# A nanobody against a PqqD family protein

On this PqqD family protein from Clostridium perfringens, the binder covers a mostly helical surface, along with a short stretch of strand and nearby loops. The binder is a 123-residue nanobody whose binding loops are called CDR1, CDR2 and CDR3.

Target sequence: MVVSKNIYYRFESEINNGTLYIFDIIKQKIIKSNYFSYLIISNIDKNKSYSEIIAIISEVFKDYSKNEIEGLLNQGIEYLKKYEVLE

Starting binder: QLQLQESGPGLVKPSETLSLTCTVSGGSIFNAFYGWGWIRQPPGKGLEWIGDIFLTGFADYNPSLENRVTISVDTSKNQFSLKLSSVTAADTAVYYCARFLYKNGELVRLSVRGQGTLVTVSS

All structures here are computed models, and the binding outcomes drawn from them are predictions rather than measurements. Numbering runs sequentially along each chain, without an antibody scheme. Each round alters the reference, meaning the best design so far, and is judged against it.

## CDR2 around position 58

Problem 1. Does F58V hurt binding?

Solution. Yes, predicted binding suffers badly. The binder's Phe58 lies against target Ile22, Ile31, Ser33, Ser37, Gly76, Tyr79 and Leu80, whereas the valine variant has no reliable placement. Valine is probably too short to fill this largely nonpolar site.

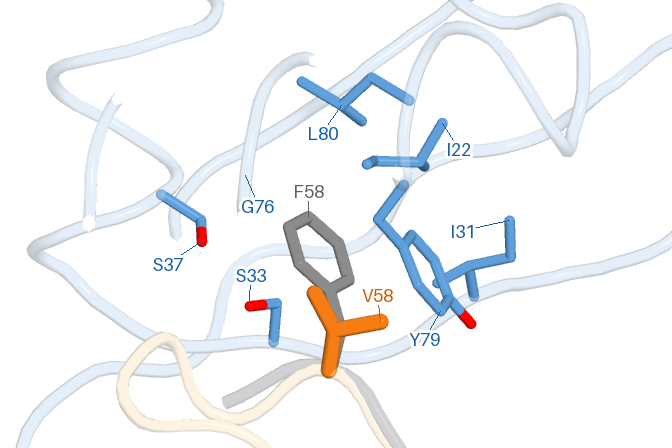
F58V overlaid on the reference pose near target Ile31, Tyr79 and Leu80, with the old side chain gray, the new one orange and target residues blue. Each close-up shows one of several predicted models, with close polar atoms joined by dashes; the description keeps to bonds found in a majority of the models.

Problem 2. Is T56N/F58Y a gain-of-affinity pair?

Solution. No, it sharply reduces predicted affinity. In the reference, binder Thr56 makes backbone hydrogen bonds with target Ser33, Asn34 and Ser37 and rests against Phe36 and Leu72. The variant does not dock convincingly. Both substitutions add polarity near nonpolar surface, but this round cannot separate their effects.

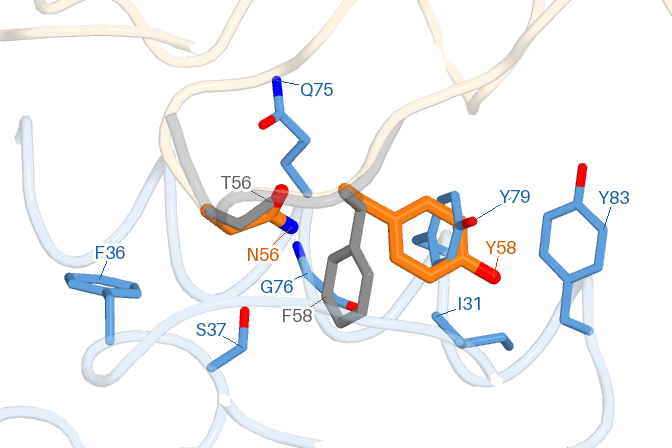
T56N/F58Y overlaid on the reference pose, with target Phe36, Ser37 and Tyr79.

Problem 3. Plainly, does F58Y alone help or harm binding?

Solution. It harms predicted binding severely. Adding just a hydroxyl leaves the binding geometry uncertain. The site around target Ile31 and Leu80 may lack room or a hydrogen-bond partner for it. The starting design remains the reference.

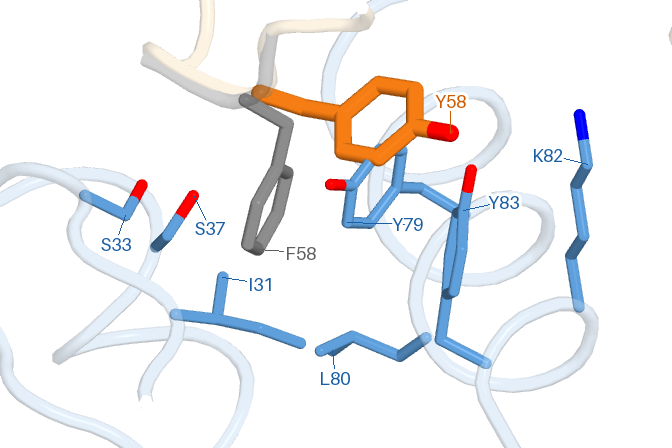
F58Y overlaid on the reference pose, with target Ile31, Tyr79, Leu80 and Tyr83.

## Along the CDR2 loop

Problem 4. Does L55V leave binding unchanged?

Solution. No, predicted binding goes up. Like leucine, valine makes a backbone hydrogen bond with target Asn34 and leans on Leu72, so the contacts do not explain the gain. A compact, less flexible nonpolar side chain may fit more easily. L55V joins the reference.

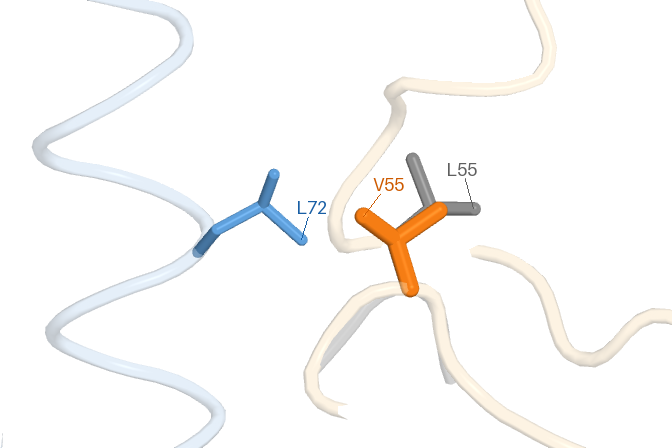
L55V beside target Leu72.

Problem 5. Following A59F, how does the binder compare with the reference?

Solution. It is predicted to bind far worse. Binder Ala59 only grazes target Tyr79 in the reference, and with phenylalanine no dependable complex emerges. Light contact need not mean there is space for a ring.

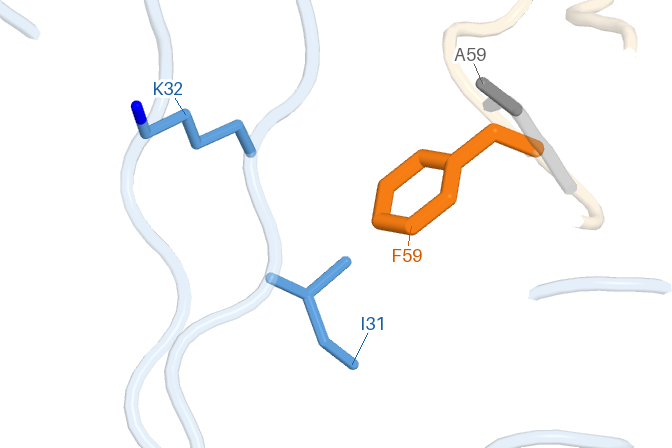
A59F with target Ile31 and Lys32.

Problem 6. Does the V55N variant represent an improvement?

Solution. No, a large predicted regression. Valine's contacts with target Asn34 and Leu72 give way to an uncertain pose. Asparagine is similar in size but polar, which suggests that the surface at target Leu72 prefers a hydrocarbon neighbour.

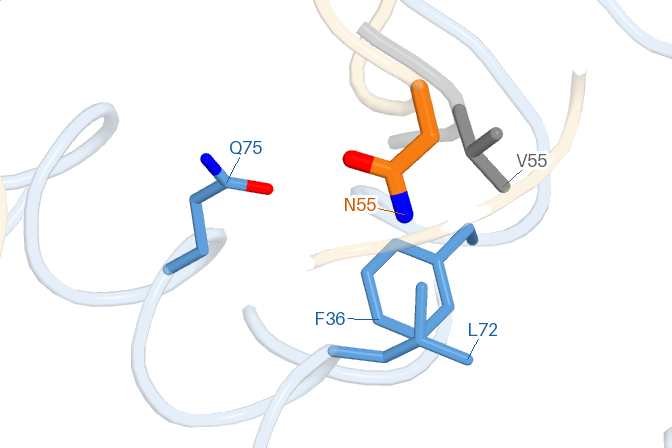
V55N with target Phe36, Leu72 and Gln75.

Problem 7. Does G57K hurt binding?

Solution. Yes, modelled binding drops steeply. Binder Gly57 skims target Lys32, Ser33 and Asn34, while the lysine variant cannot be placed with confidence. A side chain may crowd the target's strand, or the loop may need backbone angles that favor glycine.

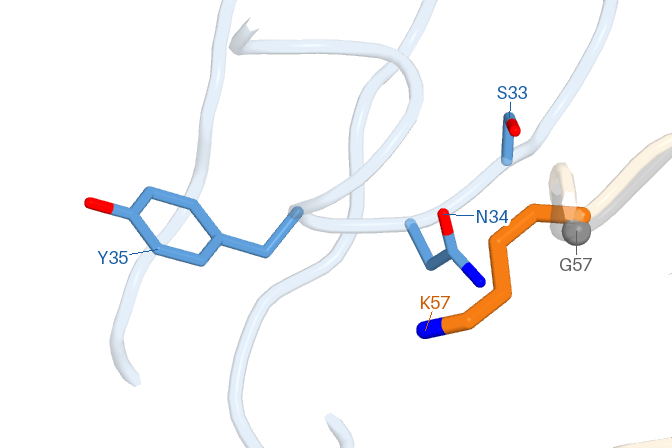
G57K overlaid on the reference pose, with target Ser33, Asn34 and Tyr35.

Problem 8. Does F54S/G57L bring a gain in affinity?

Solution. No, predicted affinity is greatly reduced. The pair removes the binder's Phe54 ring from target Gln75 and adds bulk at position 57, leaving no trustworthy pose. Losing glycine could suffice, but neither substitution is tested alone.

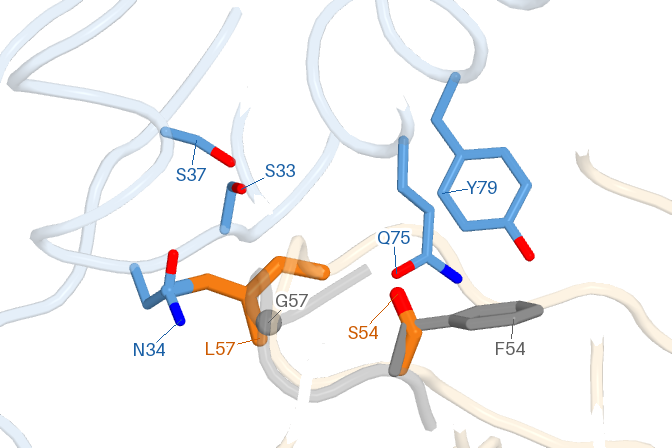
F54S/G57L with target Ser33, Asn34 and Gln75.

## CDR1 and CDR2 across the helical face

Problem 9. Does F30M/G57E help or harm binding?

Solution. It does great harm to predicted binding. Binder Phe30 nestles among target Tyr64, Glu68, Ile69 and Leu72 in the reference, but the variant's position is unresolved. Methionine gives up a flat ring and glutamate replaces glycine with charged bulk, so either could be responsible.

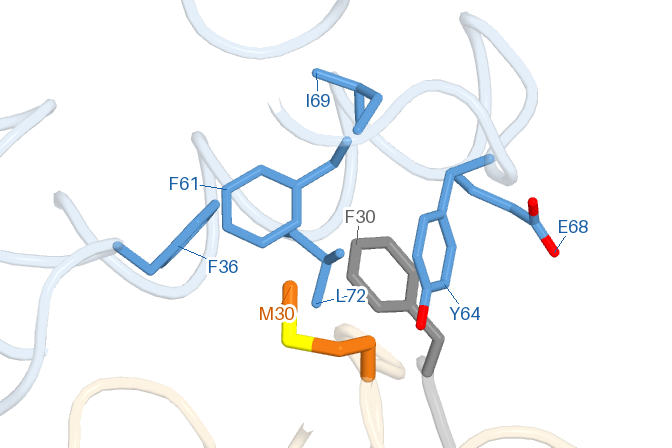
F30M with target Phe36, Phe61, Tyr64 and Leu72.

Problem 10. Does V55Y leave binding unchanged?

Solution. No, computed binding goes far down. Valine sits against target Leu72, whereas tyrosine yields no credible fit. Taken with leucine and asparagine, this suggests that position 55 needs to be both compact and nonpolar.

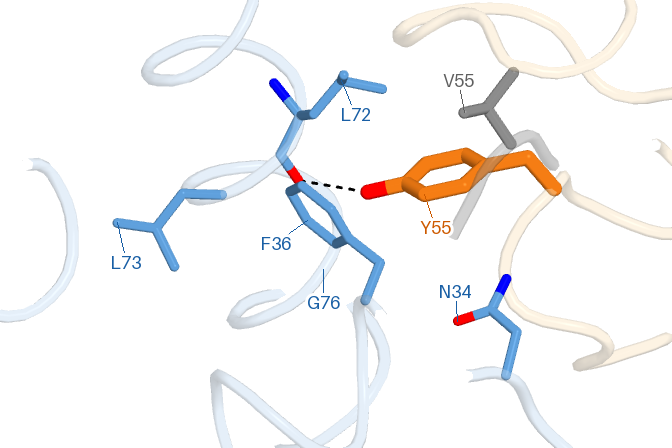
V55Y with target Asn34, Phe36 and Leu72.

Problem 11. After A32L, how does the binder compare with the reference?

Solution. It is expected to bind much worse. Binder Ala32 rests on target Gly71 and Leu72, and the leucine variant finds no clear seat. Glycine leaves the helix backbone exposed, so a methyl group can probably approach where leucine would collide.

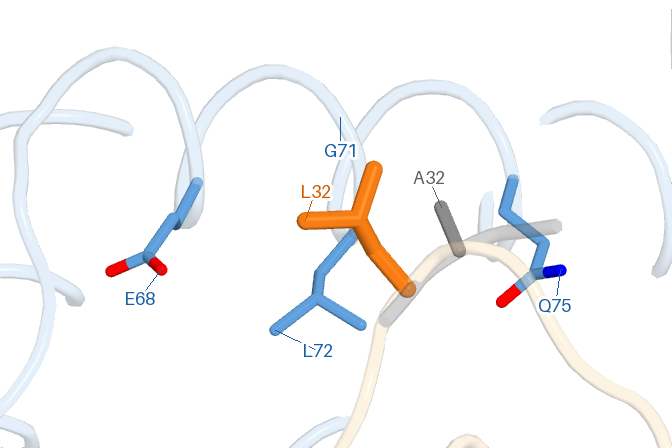
A32L with target Glu68, Gly71, Leu72 and Gln75.

Problem 12. Is the F54H/G57N variant an improvement?

Solution. No, the prediction is a major regression. With the pose in doubt, neither the ring contact with target Gln75 nor the approach to Ser33 can be traced. Every variant lacking binder Gly57 fares poorly, although histidine may contribute here.

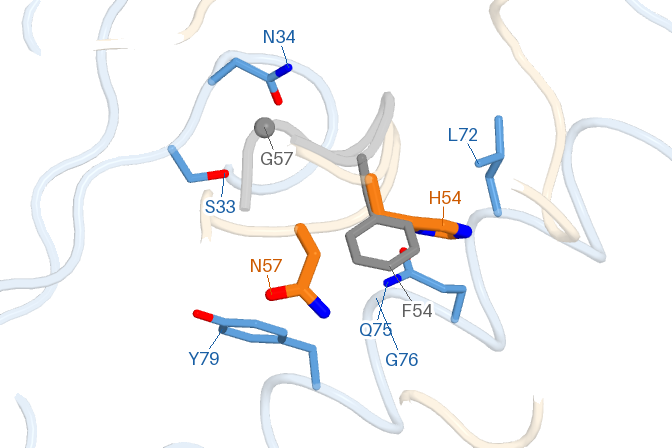
F54H/G57N overlaid on the reference pose, with target Ser33, Asn34 and Gln75.

Problem 13. Does F30S/A32L hurt binding?

Solution. Yes, predicted binding is much weaker. Serine removes the ring that meets target Tyr64 and Ile69, leucine adds bulk opposite Gly71, and no reliable arrangement results. Since A32L is damaging alone, the cost of F30S is unknown.

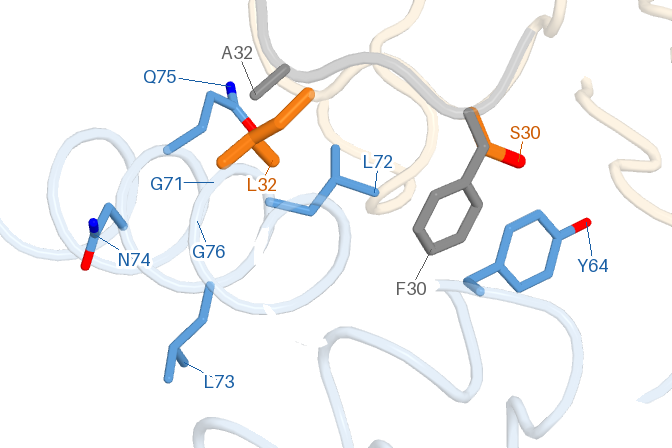
F30S/A32L overlaid on the reference pose, with target Tyr64, Gly71 and Leu72.

Problem 14. Is N31S/F33S a gain-of-affinity pair?

Solution. Yes, predicted affinity improves greatly. Binder Asn31 brushes target Leu72, and Ser31 brushes both Glu68 and Leu72. Position 33 has no lasting target contact before or after. Between them, however, binder Ala32 gains a backbone hydrogen bond with target Glu68. Smaller neighbours may let CDR1 settle against the helix, though neither serine can be credited alone. Both join the reference.

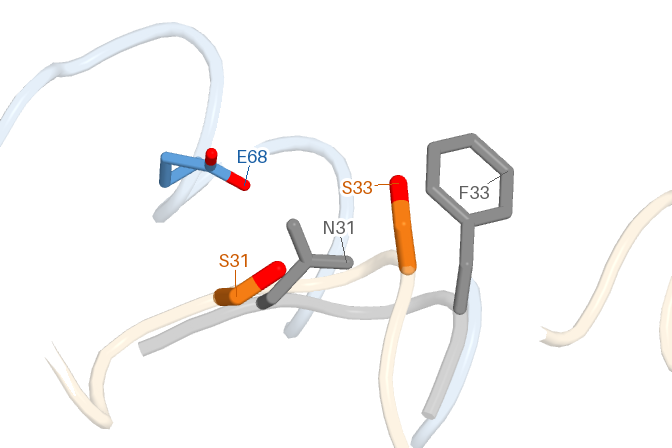
N31S/F33S with target Glu68.

## The flanks of CDR2

Problem 15. Put simply, does A59I help or harm binding?

Solution. It harms predicted binding greatly. In the current reference, binder Ala59 has a backbone hydrogen bond with target Tyr79, whereas isoleucine holds no consistent contact. Elsewhere, binder Phe30 loses target Phe36, binder Ala32 loses its bond to target Glu68, and binder Phe58 loses target Gly76. New packing of binder Phe54 against target Tyr79 does not compensate. Such scattered changes suggest that bulk here shifts the whole binder.

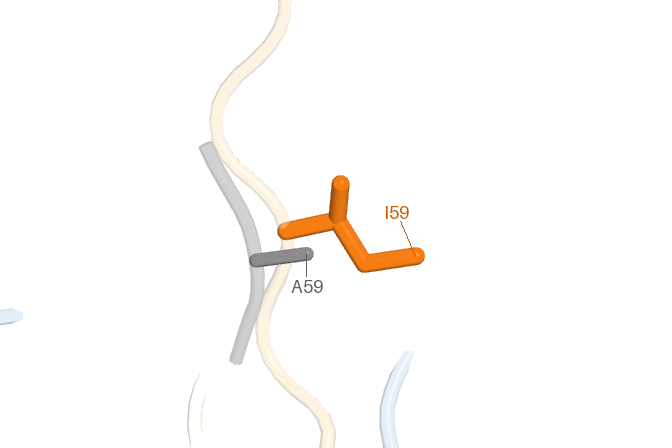
A59I, with no target residue near enough to be drawn.

Problem 16. Does F54L leave binding unchanged?

Solution. No, modelled binding goes up. Phenylalanine presses against target Gln75, which leucine scarcely reaches. Binder Tyr102, in CDR3, now packs against that glutamine, while binder Phe58 loses contact with target Gly76. The smaller side chain may make room for CDR3. F54L is kept.

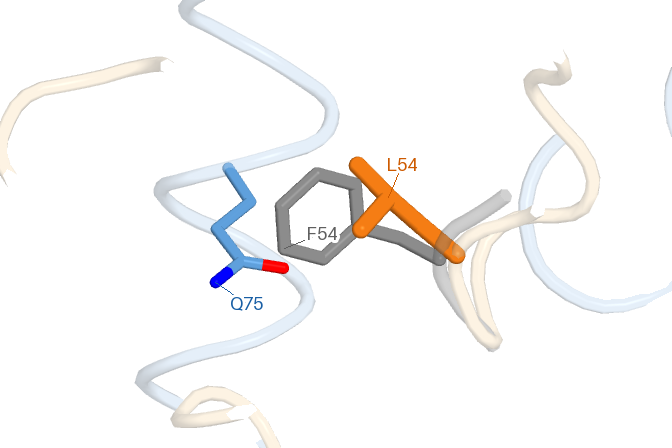
F54L beside target Gln75.

## The whole interface

The best design overall carries N31S/F33S/F54L/L55V. Its interface is modelled with confidence, and it is predicted to bind far better than the start.

Final binder: QLQLQESGPGLVKPSETLSLTCTVSGGSIFSASYGWGWIRQPPGKGLEWIGDILVTGFADYNPSLENRVTISVDTSKNQFSLKLSSVTAADTAVYYCARFLYKNGELVRLSVRGQGTLVTVSS

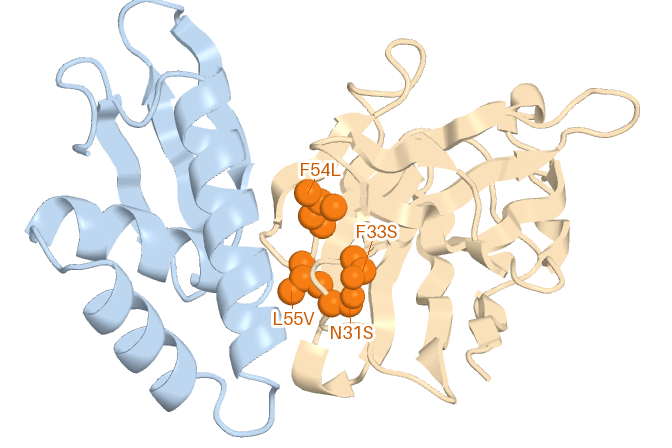
The final complex, with the target pale blue, the binder pale orange and side chains that differ from the start as orange spheres.

The predictions favor a binder anchored by phenylalanines. Binder Phe58 sits against target Ile31, Tyr79 and Leu80, and neither valine nor tyrosine can stand in for it. Binder Phe30 lies among target Phe36, Phe61, Tyr64, Ile69 and Leu72, though it is never varied alone. Binder Ala32, Val55 and Thr56 combine compact packing on target Leu72 with backbone hydrogen bonds. Further support comes from binder Tyr102 on target Gln75, and from a backbone hydrogen bond between the binder's framework Thr75 and target Tyr64.

Around this core, the predictions favor a binder with glycine at 57, alanine at 59, leucine over phenylalanine at 54, and serines together at 31 and 33. They argue against bulk at 32 or 59, a polar or large aromatic side chain at 55, and replacing Gly57.